Researcher: The target is Fe-S hydro-lyase tartrate dehydratase beta-type catalytic domain-containing protein: MPDFVGDEGEAVKIDLNLPQKEALATLSKYPVKTRLALTGTIIVARDIAHAKMMEMLESGKGLPDYIKKYPVYYAGPAKKPDGKPSGSFGPTTSNRMDPYVEPFQSNGGSMIMIGKGNRSDMVTDACKKNGGFYLGSIGGVAAILADKSIKKVECLDMEELGMEAVWKIDVVDFPAFTIVDDKGNDFFKMGNASEQKMNFSH

The starting minibinder is: GPTLEQLQKLLRLGKEAIKEYNESEEDDPEIVSPDALFVRKAFEEFGTGNLSESDKKLLFDVEFMMVIMSLEEFIELLKKLIKAAQ

Predicted starting complex, target first:
Amino acid sequence: MPDFVGDEGEAVKIDLNLPQKEALATLSKYPVKTRLALTGTIIVARDIAHAKMMEMLESGKGLPDYIKKYPVYYAGPAKKPDGKPSGSFGPTTSNRMDPYVEPFQSNGGSMIMIGKGNRSDMVTDACKKNGGFYLGSIGGVAAILADKSIKKVECLDMEELGMEAVWKIDVVDFPAFTIVDDKGNDFFKMGNASEQKMNFSH
Amino acid sequence: GPTLEQLQKLLRLGKEAIKEYNESEEDDPEIVSPDALFVRKAFEEFGTGNLSESDKKLLFDVEFMMVIMSLEEFIELLKKLIKAAQ
């Protein structure tokens, strides 16, 4: 059973310790709204880190290997930087990273993205074109499950950015849902948010 | 759908989460967002002991709703549903 109470079915296990193409193949078998349990390594990066990676790409240096090898979670440590890592990570506004998705994916990066909230058509189109996925997670589960889900935290790159640094986290059964798949399906674009509100009320 | 009692509990927890978040210390490592705090409160309220199938469905729906909308948006939905059920 997943760590979450209220699961209407077992979460699909995604082993991120296997080559990424295997995780992508598994994700491709399941529809939007599928509940997932992610185990393995995830890269945490947000606004400034993405801008710096884009500068590297534009200058001809290519993307760092970590953004190509691992899923990216659009998040940062809890509340404010004080020079010490938090045991908790909360998602940031995912759509601020929308402009990076196509350039990164066409260069092998950000194939599996994790965050909260809606994104623009650019992301839907990029995932369809490049075989990528956007997964939804509330981060608050990470706060509840810090001692169960997040097992190891390391500042991986861009230490000078403090809370905006690139972090590497090892997770076990980290909860997520498929929001955008590799086929052009997008939870938010098919009227599903209104339908979900209607389903909740009944 | 959720019972009136379940809706009322969720509304109270949502308001408490916002208040607790706004009053929290800036460097509290346990509090990442009001949305996350709300989900924690909901799991603590409904997720202990022997869960009914209704409570299990409620927690799944709450978790997913917090992925697709803000806590503030969800609170407004809860208010509308409570008013309609009365």
């Amino acid at each position: 059973m997943p760590d979450f109470v209220g699961d209407e079915g077992e979460a699909v296990k995604i082993d991120l310790n296997l080559p990424q193409k295997e995780a992508l193949a598994t994700l491709s078998k399941y529809p939007v709204k599928t509940r997932l349990a992610l185990t393995g390594t995830i890269i945490v990066a947000r606004d400034i880190a993405h801008a710096k990676m884009m500068e590297m790409l534009e200058s001809g240096k290519g993307l760092p290997d970590y953004i190509k090898k691992y899923p990216v979670y659009y998040a940062g440590p809890a509340k404010k930087p004080d020079g010490k890592p938090s045991g908790s990570f909360g998602p940031t506004t995912s759509n601020r990273m929308d402009p990076y998705v196509e350039p990164f994916q066409s260069n092998g990066g950000s194939m599996i993205m994790i965050g909260k909230g809606n994104r623009s058509d650019m992301v839907t189109d990029a995932c369809k074109k490049n075989g990528g996925f956007y997964l939804g997670s509330i981060g608050g589960v990470a706060a509840i499950l810090a001692d169960k889900s997040i097992k190891k935290v390391e500042c991986l790159d861009m230490e000078e950015l403090g809370m905006e640094a690139v972090w590497k986290i090892d997770v076990v059964d980290f909860p997520a849902f498929t929001i955008v798949d590799d086929k052009g399906n997008d939870f938010f674009k098919m009227g599903n948010a209104s339908e979900q509100k209607m389903n909740f009320s009944h | 759908g959720p019972t009136l009692e379940q809706l009322q509990k969720l509304l109270r927890l949502g308001k408490e989460a916002i208040k607790e978040y706004n009053e929290s210390e800036e460097d509290d490592p346990e509090i990442v967002s009001p949305d996350a705090l709300f989900v924690r409160k909901a799991f603590e309220e409904f997720g202990t002991g022997n869960l009914s199938e209704s409570d299990k469905k409620l927690l799944f729906d709450v978790e997913f709703m917090m992925v697709i909308m803000s806590l503030e948006e969800f609170i407004e939905l809860l208010k509308k549903l409570i008013k309609a059920a009365q």

Modeller: The structures, and each verdict on whether binding rises, falls or holds, are computed rather than measured.

Researcher: Do the binder mutations Phe60Val and Ser70Glu improve recognition of the target?

Modeller: Yes, predicted recognition improves, and this becomes the working design. In helix 3, Val60 keeps target Arg35 as a neighbour but trades target Phe177 for Phe4. Loop position 70 only grazes target Lys116 either way. Neither mutation can be credited alone.

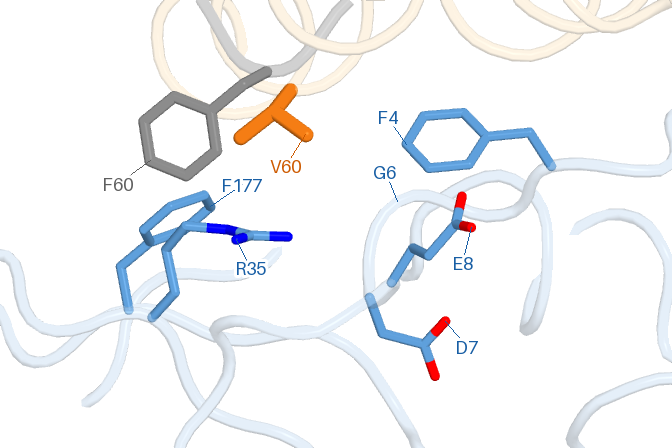
Phe60Val near target Phe4, Arg35 and Phe177, with the old side chain gray, the new one orange and target residues blue. The close-ups each come from a single predicted structure, whose polar contacts are dashed; the description keeps to bonds found in a majority of the models.

Researcher: Is it true that Gly1Ser, Asp28Trp and Gly47Tyr would leave binding unaffected?

Modeller: No, predicted binding would drop, so these loop mutations are discarded. The pose shifts, and Trp28 meets target Val153 where the aspartate brushed Lys79. Ser1 keeps a backbone hydrogen bond to target His202, but Tyr47 loses the one to target Asp3, perhaps because that loop needs glycine's flexibility.

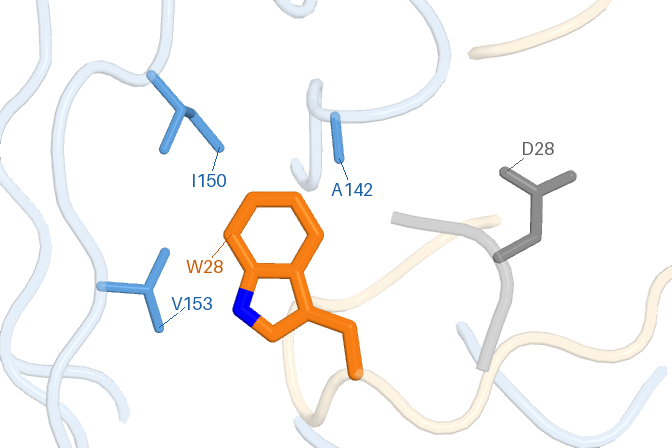
Asp28Trp near target Val153, with the old binder laid onto the new pose.

Researcher: Should Phe64Glu be avoided?

Modeller: Yes, modelled binding drops, so Phe64 stays. From helix 3, its ring lies against target Lys33, Phe177, Phe187 and Gln196. Glutamate holds only a hydrogen bond to that glutamine, and the pose moves. A charge probably suits this partly aromatic patch poorly.

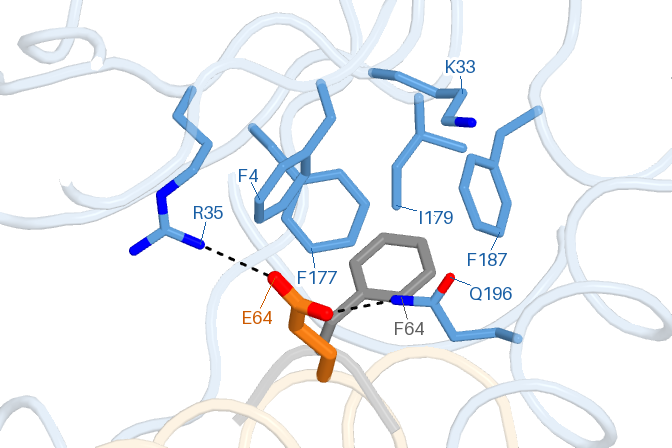
Phe64Glu among target Lys33, Phe177, Phe187 and Gln196.

Researcher: Do Lys57Glu, Glu63Met and Val67Ala confer better recognition?

Modeller: Yes, computed recognition improves, and all three helix 3 mutations are kept. Glu63 touched target Pro175, while Met63 also reaches target Gly6, Val141 and Phe177, plausibly a better match for nonpolar surroundings. Ala67 preserves valine's backbone hydrogen bond to target Gly117 and its contacts with Gly136 and Ser137. Position 57 has no steady partner before or after. The step doesn't separate their contributions.

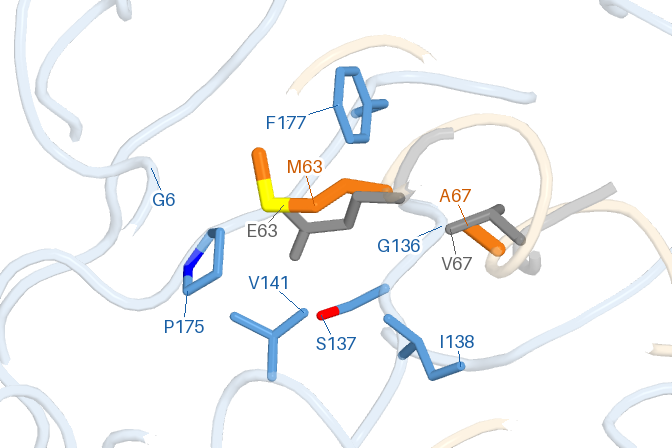
Val67Ala and Glu63Met beside target Gly136, Ser137, Val141, Pro175 and Phe177.

Researcher: Would Val60Trp leave binding unaffected?

Modeller: No, binding is predicted to rise, and Trp60 joins the working design. Valine was touching target Arg35 and Phe177. Tryptophan keeps both, extends to target Phe4, Val5 and Ala11, and hydrogen-bonds to target Glu10. Its broad ring and polar NH seem to suit this mixed surface.

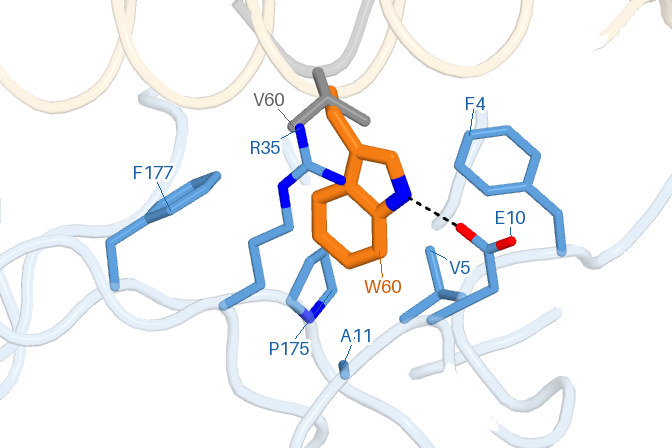
Val60Trp among target Phe4, Val5, Glu10, Ala11, Arg35 and Phe177.

Researcher: Should Glu30Ser be avoided?

Modeller: Not necessarily; it's predicted to be neutral, though it isn't carried forward. Neither side chain at this loop position makes lasting contact with the target.

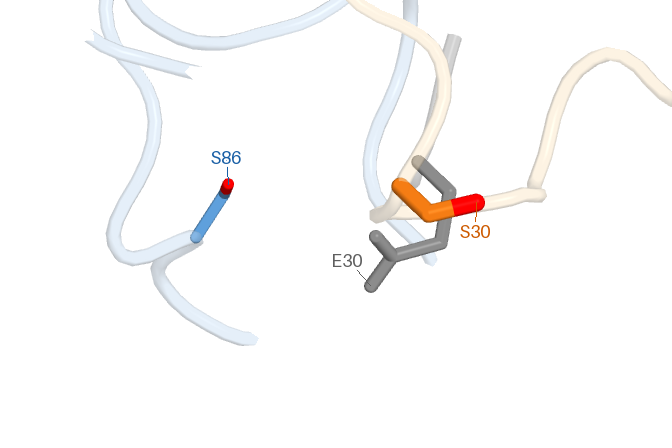
Glu30Ser with target Ser86.

Researcher: Do Phe43Asn, Leu51Ala and Glu70Leu improve recognition?

Modeller: No, predicted recognition worsens sharply, and none is kept. Phe43, in helix 2, rests against target Met1, Phe4 and Leu145. Of these, asparagine retains only Phe4, though it adds a hydrogen bond to the backbone of target Asp3. Loop residue 51 lets go of target Pro2 and Phe4, while position 70 still skims target Lys116. Lost hydrophobic cover around the target's N-terminus is a likely cause.

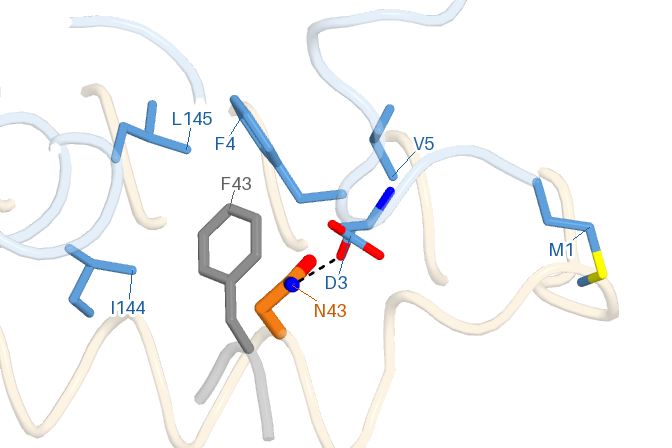
Phe43Asn near target Met1, Asp3, Phe4 and Leu145.

Researcher: Is it true that Ile68Thr would leave binding unchanged?

Modeller: Yes, essentially unchanged in the predictions, and Ile68 stays. At the end of helix 3, both residues contact target Phe187 and Phe188. Threonine's similar branched shape may be enough there.

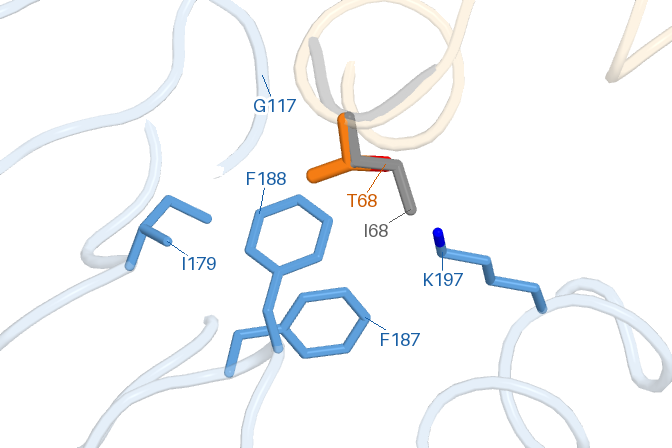
Ile68Thr beside target Phe187 and Phe188.

Researcher: Should the combination of Gly1Thr, Leu58Asp and Ala67Glu be avoided?

Modeller: Yes, predicted binding falls steeply, so it is dropped. The variant can't be placed reliably on the target, leaving only the old contacts as clues. Gly1 was peripheral, but in helix 3 Leu58 leaned on target Phe200, and Ala67 sat against target Gly136 and Ser137. Burying a charge at either site could be costly.

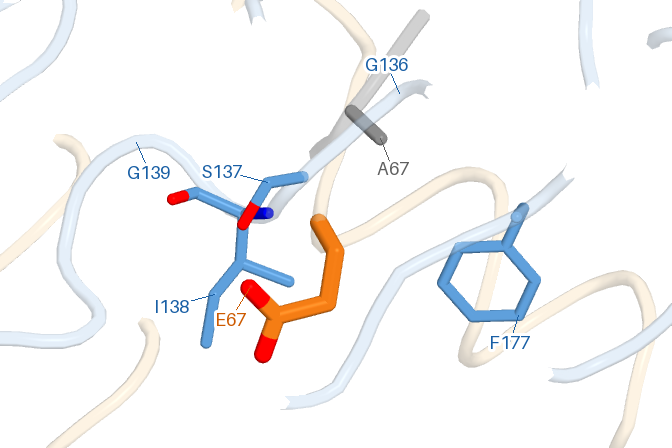
Ala67Glu near target Gly136 and Ser137, with the variant laid onto the earlier design's pose.

Researcher: Does Leu59Ala improve recognition?

Modeller: No, modelled recognition worsens, so Leu59 remains. Both residues touch target Phe4 from helix 3, but alanine offers less nonpolar surface. Binder Phe43 also loses target Met1 and Leu145, suggesting that leucine supports the surrounding packing.

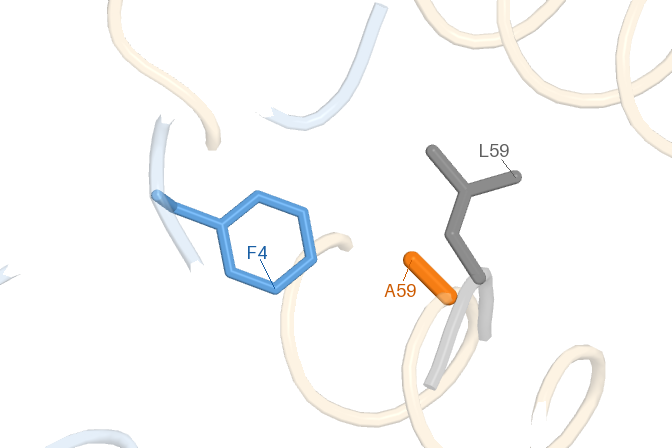
Leu59Ala beside target Phe4.

Researcher: Would Gly1Ser, Ala67Phe and Glu70Leu leave binding as it is?

Modeller: No, a large drop is predicted, and the working design stands. Phe67 reaches more of the target, including Ile138, Ile179 and Phe188, but loses alanine's backbone hydrogen bond to target Gly117. Positions 1 and 70 had little contact to lose. I suspect the bulky ring pushes the backbones apart, though it isn't tested alone.

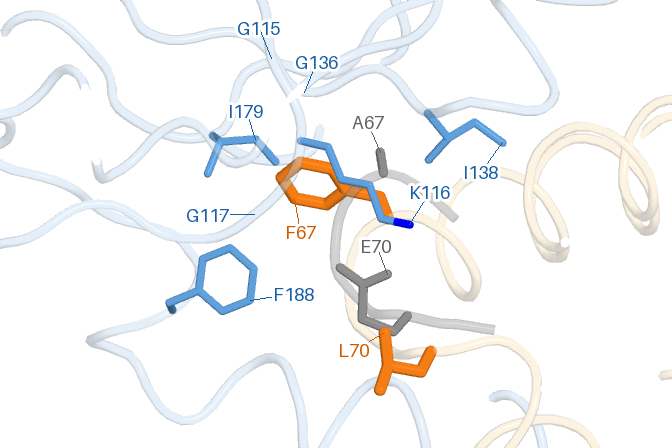
Ala67Phe and Glu70Leu with target Lys116, Gly117, Ile138, Ile179 and Phe188.

Researcher: Should Leu7Ile and Leu10Ala be avoided?

Modeller: Not necessarily; the pair is computed to be neutral, and isn't adopted. In helix 1, position 7 still grazes target Phe200, while Ala10 gives up leucine's contact with that ring, which appears dispensable.

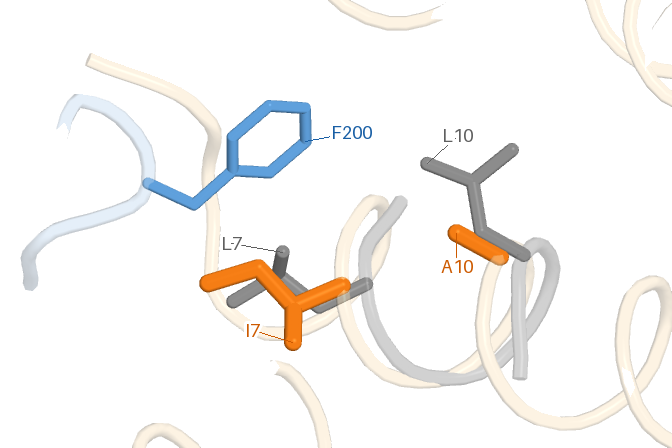
Leu7Ile and Leu10Ala near target Phe200.

Researcher: Do Pro29Ser, Glu57Ser and Trp60Glu confer improved recognition?

Modeller: No, predicted recognition is far worse, so all are discarded. The pose shifts, and Glu60 forms a salt bridge with target Arg35 but abandons tryptophan's other partners. Ser57 loses the bridge that Glu57 makes to the same arginine in the working design, and loop residue 29 loses only faint contacts. Given the earlier gain from tryptophan alone, its removal probably matters.

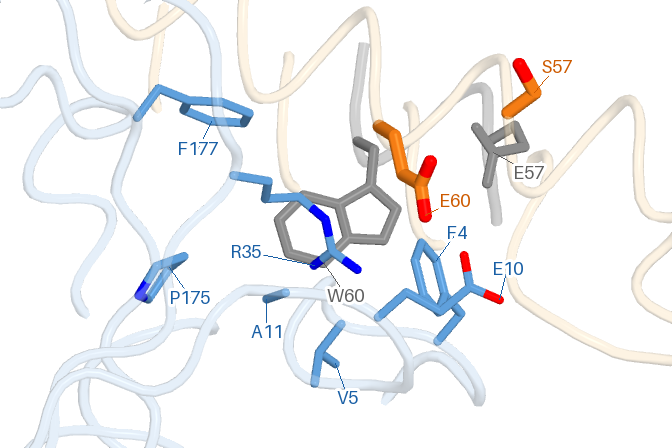
Trp60Glu and Glu57Ser near target Phe4, Glu10, Arg35 and Phe177.

Researcher: Is it true that Leu10Asp and Leu59Ile would leave binding unaffected?

Modeller: No, binding is expected to fall greatly, and both leucines stay. Asp10 hardly reaches target Phe200, and binder Leu58 loses that ring too. Ile59 still meets target Phe4. Since alanine was tolerated at 10, the trouble may be the new charge there, or isoleucine's branching within helix 3.

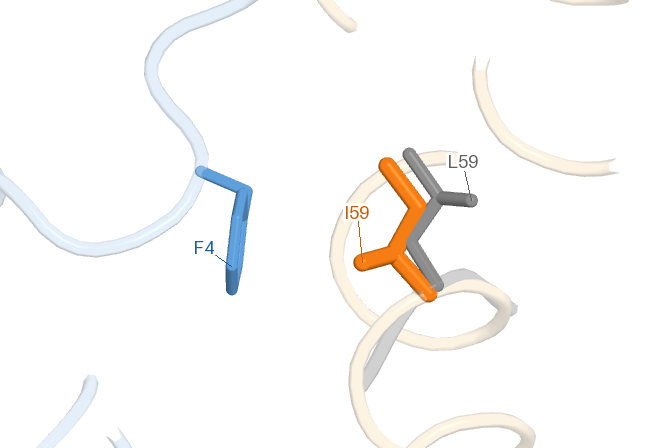
Leu59Ile beside target Phe4.

Researcher: Should Lys80Ser be avoided?

Modeller: Not necessarily; predicted binding holds level, and Lys80 is retained. Neither residue at this helix 4 position steadily engages the target.

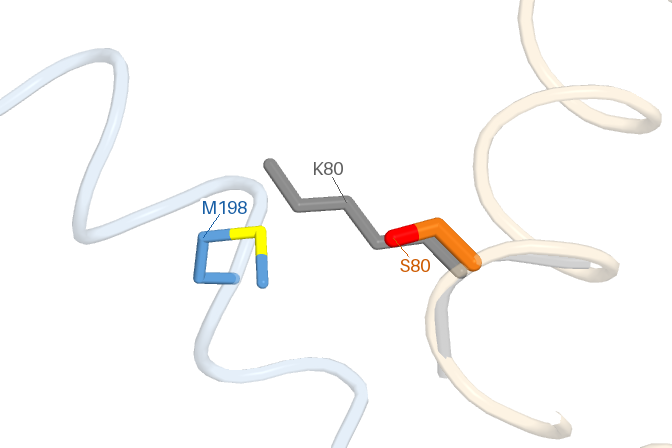
Lys80Ser with target Met198.

Researcher: Which design comes out best?

Modeller: The one carrying Lys57Glu, Phe60Trp, Glu63Met, Val67Ala and Ser70Glu, which is predicted to bind far better than the start, with a confidently modelled interface: GPTLEQLQKLLRLGKEAIKEYNESEEDDPEIVSPDALFVRKAFEEFGTGNLSESDKELLWDVMFMMAIMELEEFIELLKKLIKAAQ

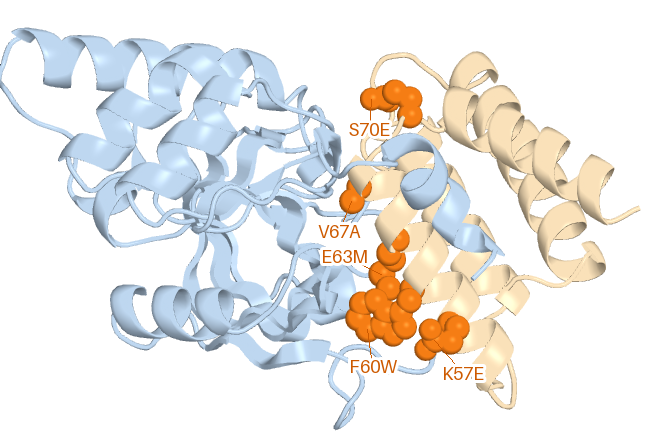
The final complex, with the target pale blue, the binder pale orange and side chains that differ from the start as orange spheres.

Researcher: What does this target want from a binder?

Modeller: The predictions favor a largely hydrophobic face on helix 3. The clearest evidence supports tryptophan at 60, reaching target Glu10 and Phe4; phenylalanine at 64, against target Phe177 and Phe187; and leucine at 59, on target Phe4. Combined mutations also suggest methionine at 63, a small residue at 67 that preserves the backbone bond to target Gly117, and sizeable nonpolar residues at 43, 51 and 58.

Binder positions 30 and 80 tolerate serine, and 68 tolerates threonine. The predictions disfavor glutamate at 64 and alanine at 59 and, less certainly, acidic residues at 10, 58, 60 or 67 and bulky rings at 47 or 67.